# Substitutions in a minibinder against ribose-5-phosphate isomerase

The target is ribose-5-phosphate isomerase from the Parcubacteria group.

Target: MIIYIGADHKGFNLKEQIKKYLDQSGYSVLDMGNASKDESDNYPAFAKAVVHEVQGDTANRRGILMCGSGAGMCITANKFAGIRASIAFSPDHASAIKQEDDVNVLCLAADYLEPEQAKKIIAIWMQTSFDEEQRHKDRIEQIRQMEVELGLWK

Starting binder: EEFYDLNLIPFEELTPEERRAMERRILESLRSLREALRRSGRGSSRIRAVIAAQQQRKRAMLDVLRRR

The two are predicted to dock like this:
């Protein structure tokens, strides 16, 4: 599994700590930018770079996106077919969004999370399985059908 | 260099079951990196260098895990 990460200037320091944490834990991490802290940077471009990779194989790829509130990254990521992006603010929340909605892109609010909190959220999200309940599968399929109707797939 | 699981348990403190799970994770990561390198083909040499460095690091982690 490869984890693709991205952050704007507000999420940059958190991204560097998360990159080290995941790398030390045996995961492969590819940093899609920004490579340096740049206050004029453009977070939608980094979100796009991450989700294009995840979209290519949602079974074996994950995304983590970091900005100030997490909202801009999450909004941008969810414009792409097959992406289920969500903000997580606690380990229990991370468990719920994975179990019920099979979130494949995690969005973290760097302005509201200490690095240790973010690591706990990531740990739970990575170690939680989708629960495979039929009502949750049906909702994911309804979302996929909406994407098809909107022409977001080929 | 120090290696840990996602719960910050050092590799030397892992149970046998946890060590097997970590080994599987590292082997799957190496497979995924090989596929990513293949996809990069004639692409950016920077991206290929990052993937190669990750592969080297994951092999080193595997060696540490297997010594204990």
């Amino acid at each position: 599994m490869i984890i693709y990460i991205g952050a704007d200037h507000k999420g940059f320091n958190l991204k560097e700590q998360i990159k080290k944490y995941l790398d030390q834990s045996g995961y492969s991490v590819l940093d899609m930018g920004n490579a340096s802290k740049d206050e004029s940077d453009n977070y939608p471009a980094f979100a796009k770079a991450v989700v294009h990779e995840v979209q290519g194989d949602t079974a074996n790829r994950r995304g983590i996106l970091m900005c100030g509130s997490g909202a801009g990254m999450c909004i941008t990521a969810n414009k792409f077919a097959g992406i289920r992006a969500s903000i997580a603010f606690s380990p229990d929340h991370a468990s719920a969004i994975k179990q019920e909605d099979d979130v494949n892109v995690l969005c973290l609010a760097a302005d509201y999370l200490e690095p240790e909190q973010a690591k706990k959220i990531i740990a739970i999200w990575m170690q939680t399985s989708f629960d495979e309940e039929q009502r949750h599968k049906d909702r994911i399929e309804q979302i996929r059908q909406m994407e098809v109707e909107l022409g977001l797939w080929k | 260099e120090e290696f840990y699981d996602l719960n910050l348990i050092p590799f030397e403190e892992l149970t046998p079951e946890e060590r097997r799970a970590m080994e599987r994770r590292i082997l799957e990561s190496l497979r995924s990196l090989r596929e990513a390198l293949r996809r990069s083909g004639r692409g950016s040499s920077r991206i290929r260098a990052v993937i190669a460095a990750q592969q080297q690091r994951k092999r080193a982690m595997l060696d540490v895990l297997r010594r204990r």

All structures and binding outcomes here are computed predictions, not measurements.

## Design 1: lysine in place of Leu6, tyrosine in place of Leu33

Binder Leu6, in a loop, nestles among target Tyr21, Ser25, Tyr27, Ala123, Met126 and Gln127. Leu33, in the binder's first helix, touches target Ser28. Does predicted affinity go up or down?

Result: Sharply down, with no reliable pose. Lysine may bring charge into a largely nonpolar site, though tyrosine could also contribute. Only improvements carry forward, so the start remains the best design so far.

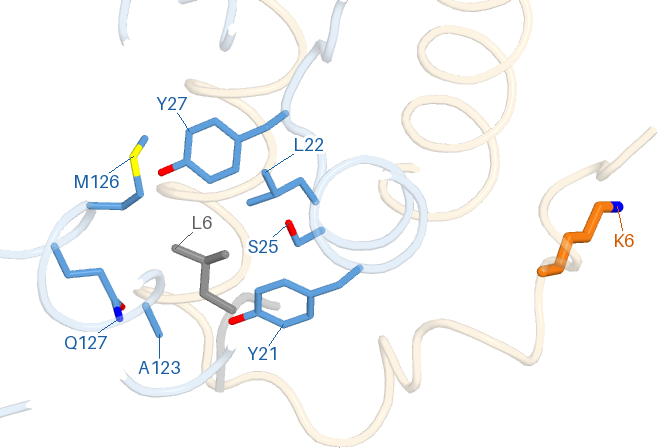
Lysine (orange) in place of Leu6 (gray), with target residues including Tyr21, Tyr27 and Met126 (blue). In every panel, a dashed line is a polar contact in that particular model; a bond that most other predictions lack is treated as absent in the text.

## Design 2: proline in place of Leu8, glutamine in place of Val50

Binder Leu8 rests on target Tyr21; Val50, in the second helix, grazes target Leu30. Do these substitutions undermine modelled binding?

Result: No, it keeps pace. Gln50 hydrogen-bonds to target Ser28, but the pose shifts and the loop loses contacts with target Tyr21 and Gln24. Gains and losses may cancel.

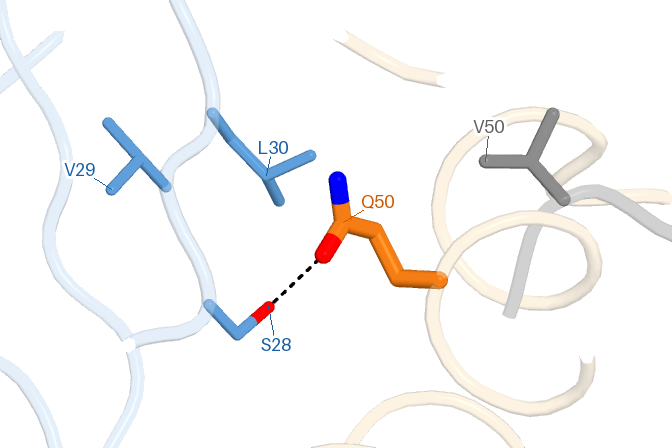
Glutamine in place of Val50, with target Ser28 and Leu30.

## Design 3: tryptophan in place of Asn7, asparagine in place of Gln54, lysine in place of Arg57, arginine in place of Lys58

Binder Asn7 brushes target Ala123 and Gln127; the other three bond with target Asp23. Claim: predicted recognition suffers. True?

Result: True, severely. Both salt bridges to Asp23 survive and Trp7 reaches target Gln24, but the pose shifts and other loop contacts break. Preserving charge appears insufficient.

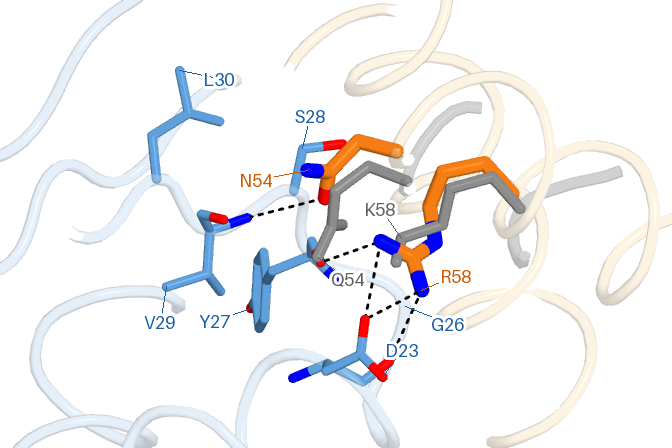
Arginine in place of Lys58 and asparagine in place of Gln54, with target Asp23 and Val29.

## Design 4: glutamate in place of Phe3, phenylalanine in place of Leu6

Binder Phe3 skims target Gln24, while Leu6 fills the site beside target Tyr21. Which way does computed affinity move?

Result: Far down. Neither new residue holds a contact in the shifted pose. Phenylalanine may fit leucine's site poorly, but its effect is not isolated.

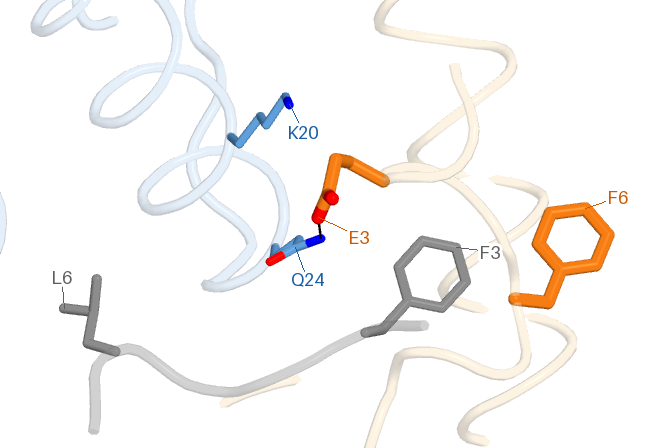
Phenylalanine in place of Leu6 and glutamate in place of Phe3, with target Lys20 and Gln24.

## Design 5: aspartate in place of Glu2, glutamate in place of Met61

Binder Glu2 grazes target Gln24; Met61 lies against target Gln24 and Gly26. Does this pair weaken predicted binding?

Result: Yes, greatly, and no dependable pose emerges. A carboxylate may be unwelcome where methionine sits, near target Asp23.

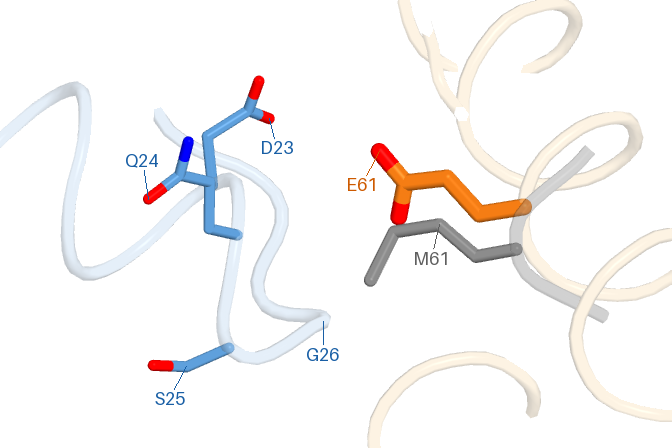
Glutamate in place of Met61, with target Asp23, Gln24 and Gly26.

## Design 6: tyrosine in place of Phe3, phenylalanine in place of Leu8, asparagine in place of Ser32, arginine in place of Lys58

In order, the old residues contact target Gln24 (faintly), Tyr21, Met1 and Asp23. Is it true that modelled recognition deteriorates?

Result: True, markedly. The binder's placement becomes uncertain, so contacts cannot identify the cause.

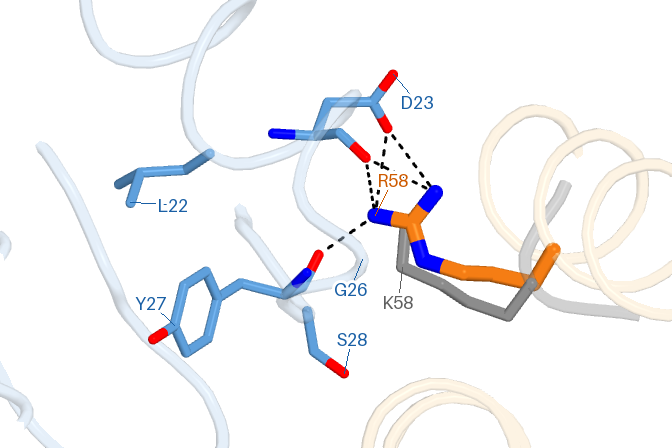
Arginine in place of Lys58, with target Asp23 and Tyr27.

## Design 7: valine in place of Glu2, alanine in place of Ser32, phenylalanine in place of Leu33, asparagine in place of Gln54

Binder Ser32 and Gln54 hydrogen-bond to target Met1 and Asp23, respectively. Glu2 skims target Gln24, and Leu33 meets target Ser28. Does expected affinity rise or fall?

Result: It falls steeply, without a trustworthy pose. Lost hydrogen bonding and added aromatic bulk are both plausible causes.

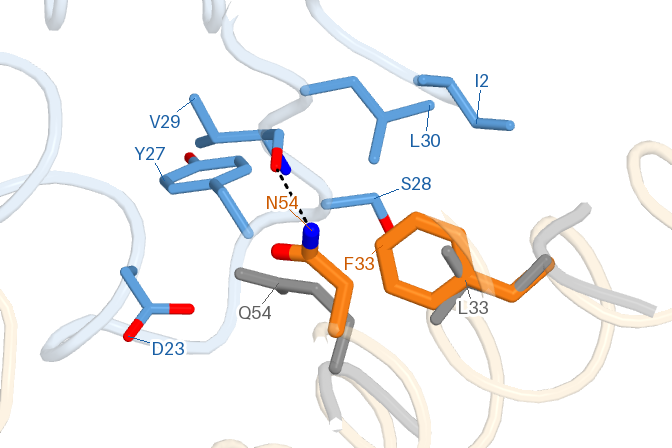
Asparagine in place of Gln54 and phenylalanine in place of Leu33, with target Asp23 and Ser28.

## Design 8: leucine in place of Ile26, phenylalanine in place of Lys58

Binder Ile26 brushes target Gly26. Lys58 forms a salt bridge with target Asp23 and hydrogen-bonds to target Tyr27's backbone. Is predicted binding undermined?

Result: Yes, badly, and the pose is unresolved. Phenylalanine can make neither of lysine's bonds, which probably contributes.

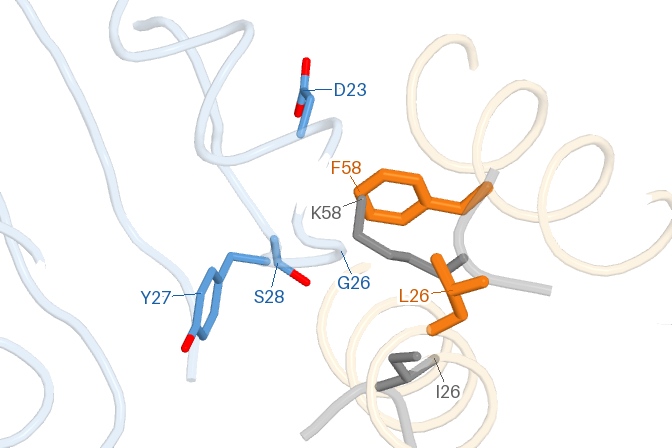
Phenylalanine in place of Lys58 and leucine in place of Ile26, with target Asp23 and Gly26.

## Design 9: tryptophan in place of Phe3, tyrosine in place of Lys58

Binder Phe3 scarcely reaches target Gln24, whereas Lys58 pairs with target Asp23. Statement: computed recognition is impaired. True?

Result: True, heavily, with no convincing pose. Tyrosine's hydroxyl presumably cannot replace lysine's charge, although tryptophan may share responsibility.

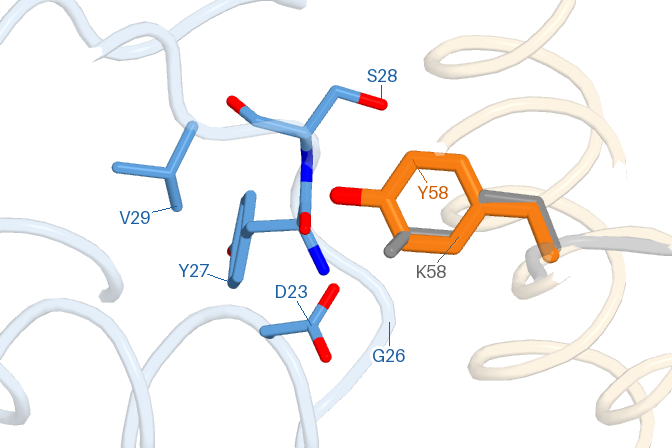
Tyrosine in place of Lys58, with target Asp23 and Tyr27.

## Design 10: glutamine in place of Tyr4, tyrosine in place of Phe11

Binder Tyr4 bonds backbone to backbone with target Gln24, which Phe11 grazes. Is predicted affinity higher or lower?

Result: Lower. Neither replacement keeps a contact, and binder Leu6 leaves target Tyr21 and Ser25. The original side chains may help shape the loop.

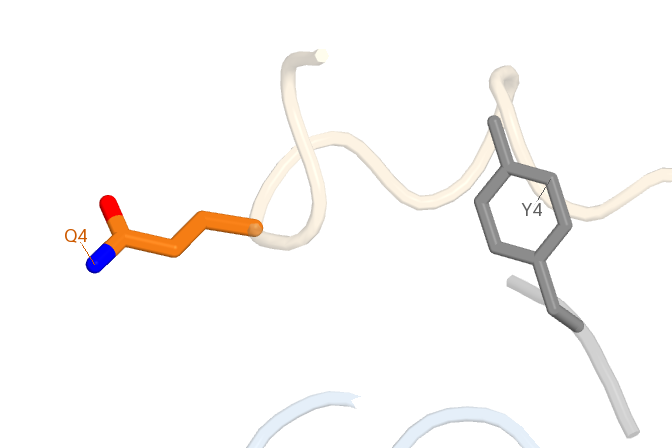
Glutamine in place of Tyr4, with no target residue near enough to draw.

## Design 11: aspartate in place of Glu2, glutamate in place of Ser32, arginine in place of Ile47, glutamine in place of Val50

Binder Ser32 touches target Met1 and Ile2. Glu2 and Val50 skim target Gln24 and Leu30, respectively; Ile47 has no lasting partner. Does this set undermine modelled binding?

Result: No, it builds on it. Glu32 adds a hydrogen bond to target Ser28, Arg47 forms a salt bridge with target Glu53, and Gln50 bonds to target Asp31's backbone. Together, these longer polar side chains seem to outweigh loop contacts lost as the pose shifts. This becomes the best design so far, carrying all four substitutions forward.

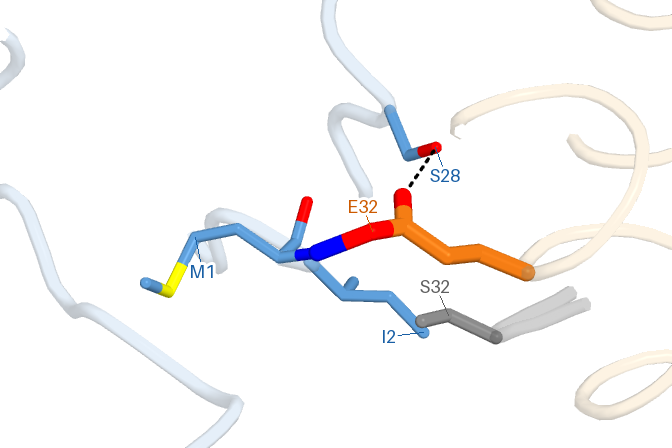
Glutamate in place of Ser32, with target Met1, Ile2 and Ser28.

## Design 12: alanine in place of Arg25, valine in place of Glu28, aspartate in place of Glu32, tyrosine in place of Gln54

Binder Arg25, Glu32 and Gln54 hydrogen-bond to the target backbone at Ser25, Met1 and Val29, respectively; Glu28 brushes that methionine. Claim: predicted recognition worsens. True?

Result: True, drastically, leaving no credible pose. Disrupting those bonds is a likely reason, though no substitution is isolated.

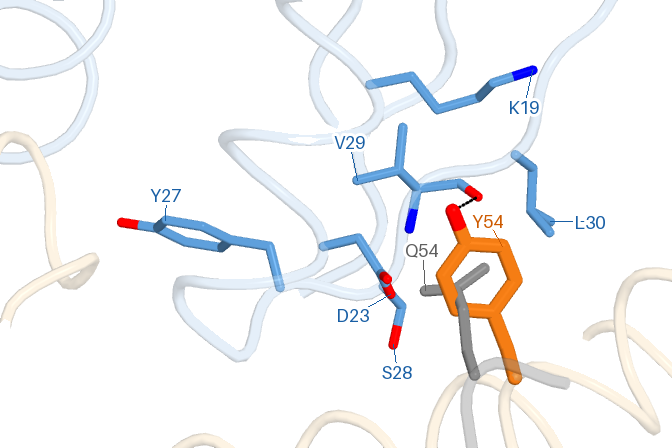
Tyrosine in place of Gln54, with target Asp23 and Val29.

## Design 13: alanine in place of Ile26, aspartate in place of Glu32, methionine in place of Leu33, glutamate in place of Ala36

Binder Glu32 and Leu33 meet target Ser28, while Ile26 and Ala36 graze target Gly26 and Ile2, respectively. Does computed affinity climb or drop?

Result: Neither, it seems. Asp32 lacks the bond to Ser28, but flexible Met33 spreads onto target Ile2 and Leu30, as does Glu36, perhaps compensating. Design 11 stands.

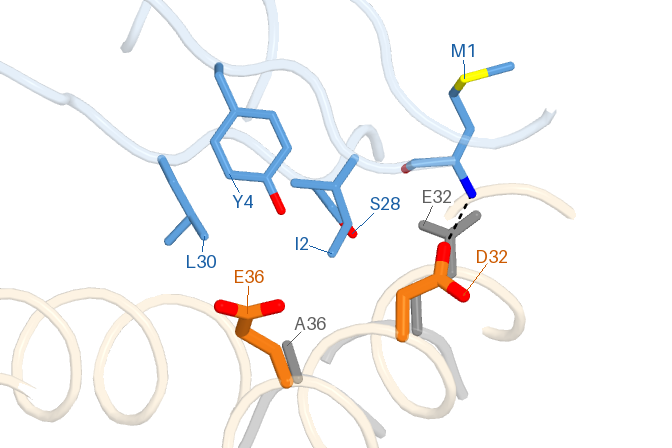
Aspartate in place of Glu32 and glutamate in place of Ala36, with target Met1, Ile2 and Leu30.

## Design 14: asparagine in place of Glu32, valine in place of Leu33, histidine in place of Arg47, asparagine in place of Gln54

Binder Glu32 and Leu33 contact target Ser28; Arg47 and Gln54 bond with target Glu53 and Val29, respectively. Do these substitutions erode predicted binding?

Result: Yes, greatly. Asn54 now bonds to Ser28, but Asn32 makes only faint contacts and His47 rests on target Met32 without the salt bridge. The shorter side chains probably miss their former partners.

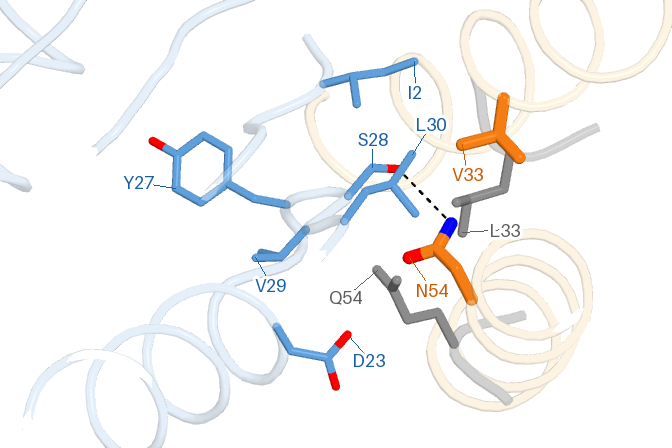
Asparagine in place of Gln54 and valine in place of Leu33, with target Ile2 and Ser28.

## Design 15: glutamine in place of Met22, isoleucine in place of Leu33

Binder Met22 leans on target Ser25, and Leu33 on target Ser28. Statement: modelled recognition declines. True?

Result: True, steeply, with no settled pose. These modest contacts do not explain so large a loss.

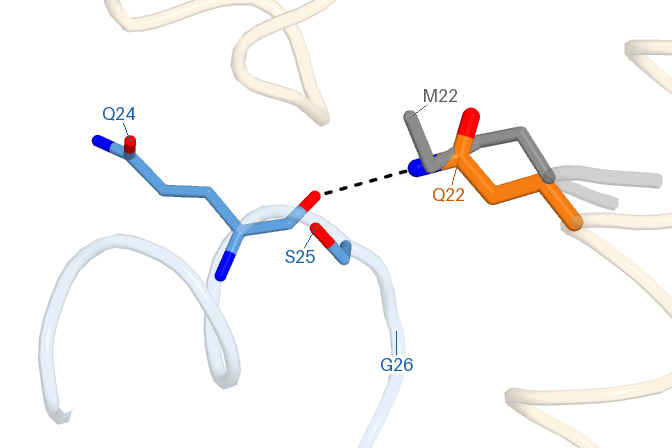
Glutamine in place of Met22, with target Ser25.

## Design 16: glutamate in place of Asp2, valine in place of Ile26

Binder Asp2 has no stable contact, and Ile26 skims target Gly26. Would you expect predicted affinity to go up or down?

Result: Far up, and both substitutions are kept. The backbones of binder Glu2 and Tyr4 bond to target Gln24, and Leu6 returns to target Tyr21. Val26 still only grazes Gly26. The regained loop contacts probably explain the gain, though neither substitution is tested alone.

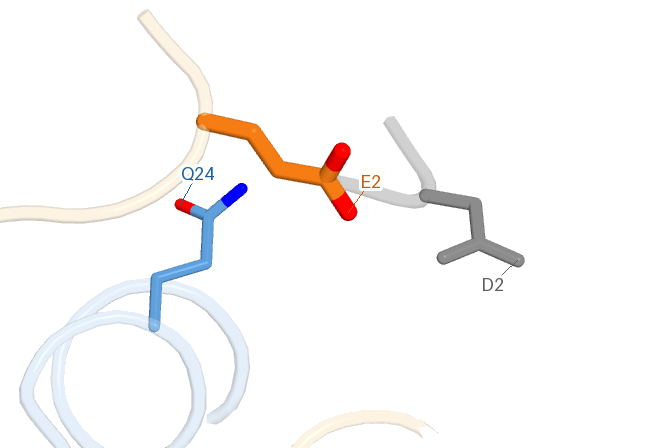
Glutamate in place of Asp2, with target Gln24.

## What this target wants

Design 16 is the overall best, predicted to bind far better than the start. It differs by Val26, Glu32, Arg47 and Gln50.

Final binder: EEFYDLNLIPFEELTPEERRAMERRVLESLRELREALRRSGRGSSRRRAQIAAQQQRKRAMLDVLRRR

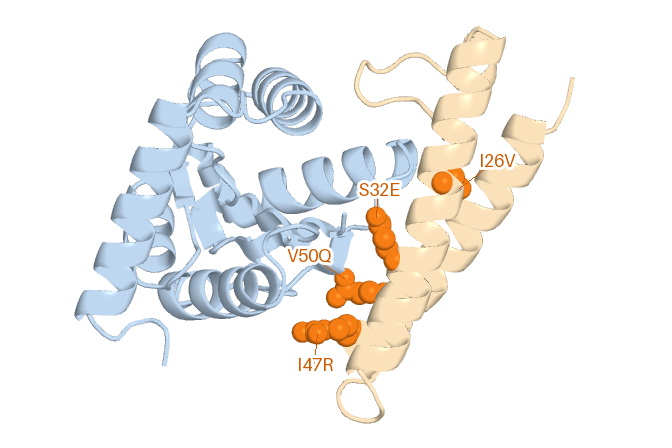
The final complex, with the target pale blue, the binder pale orange and side chains differing from the start as orange spheres.

The predictions favor engaging the loop and both helices together. In the loop, that means aliphatic Leu6 beside target Tyr21, with binder Glu2 and Tyr4 holding target Gln24. In the first helix, they favor long, polar Arg25 and Glu32 bonding to the target backbone, and leucine or methionine at position 33. In the second, they favor positive Arg47 facing target Glu53, Arg57 and Lys58 facing target Asp23, hydrogen-bonding glutamines at 50 and 54, and nonpolar Met61.

They disfavor designs with lysine or phenylalanine at binder position 6, aromatic or beta-branched residues at 33, asparagine or tyrosine at 54, aromatics or even arginine at 58, and glutamate at 61. Every design combines substitutions, so each single-position preference remains an inference.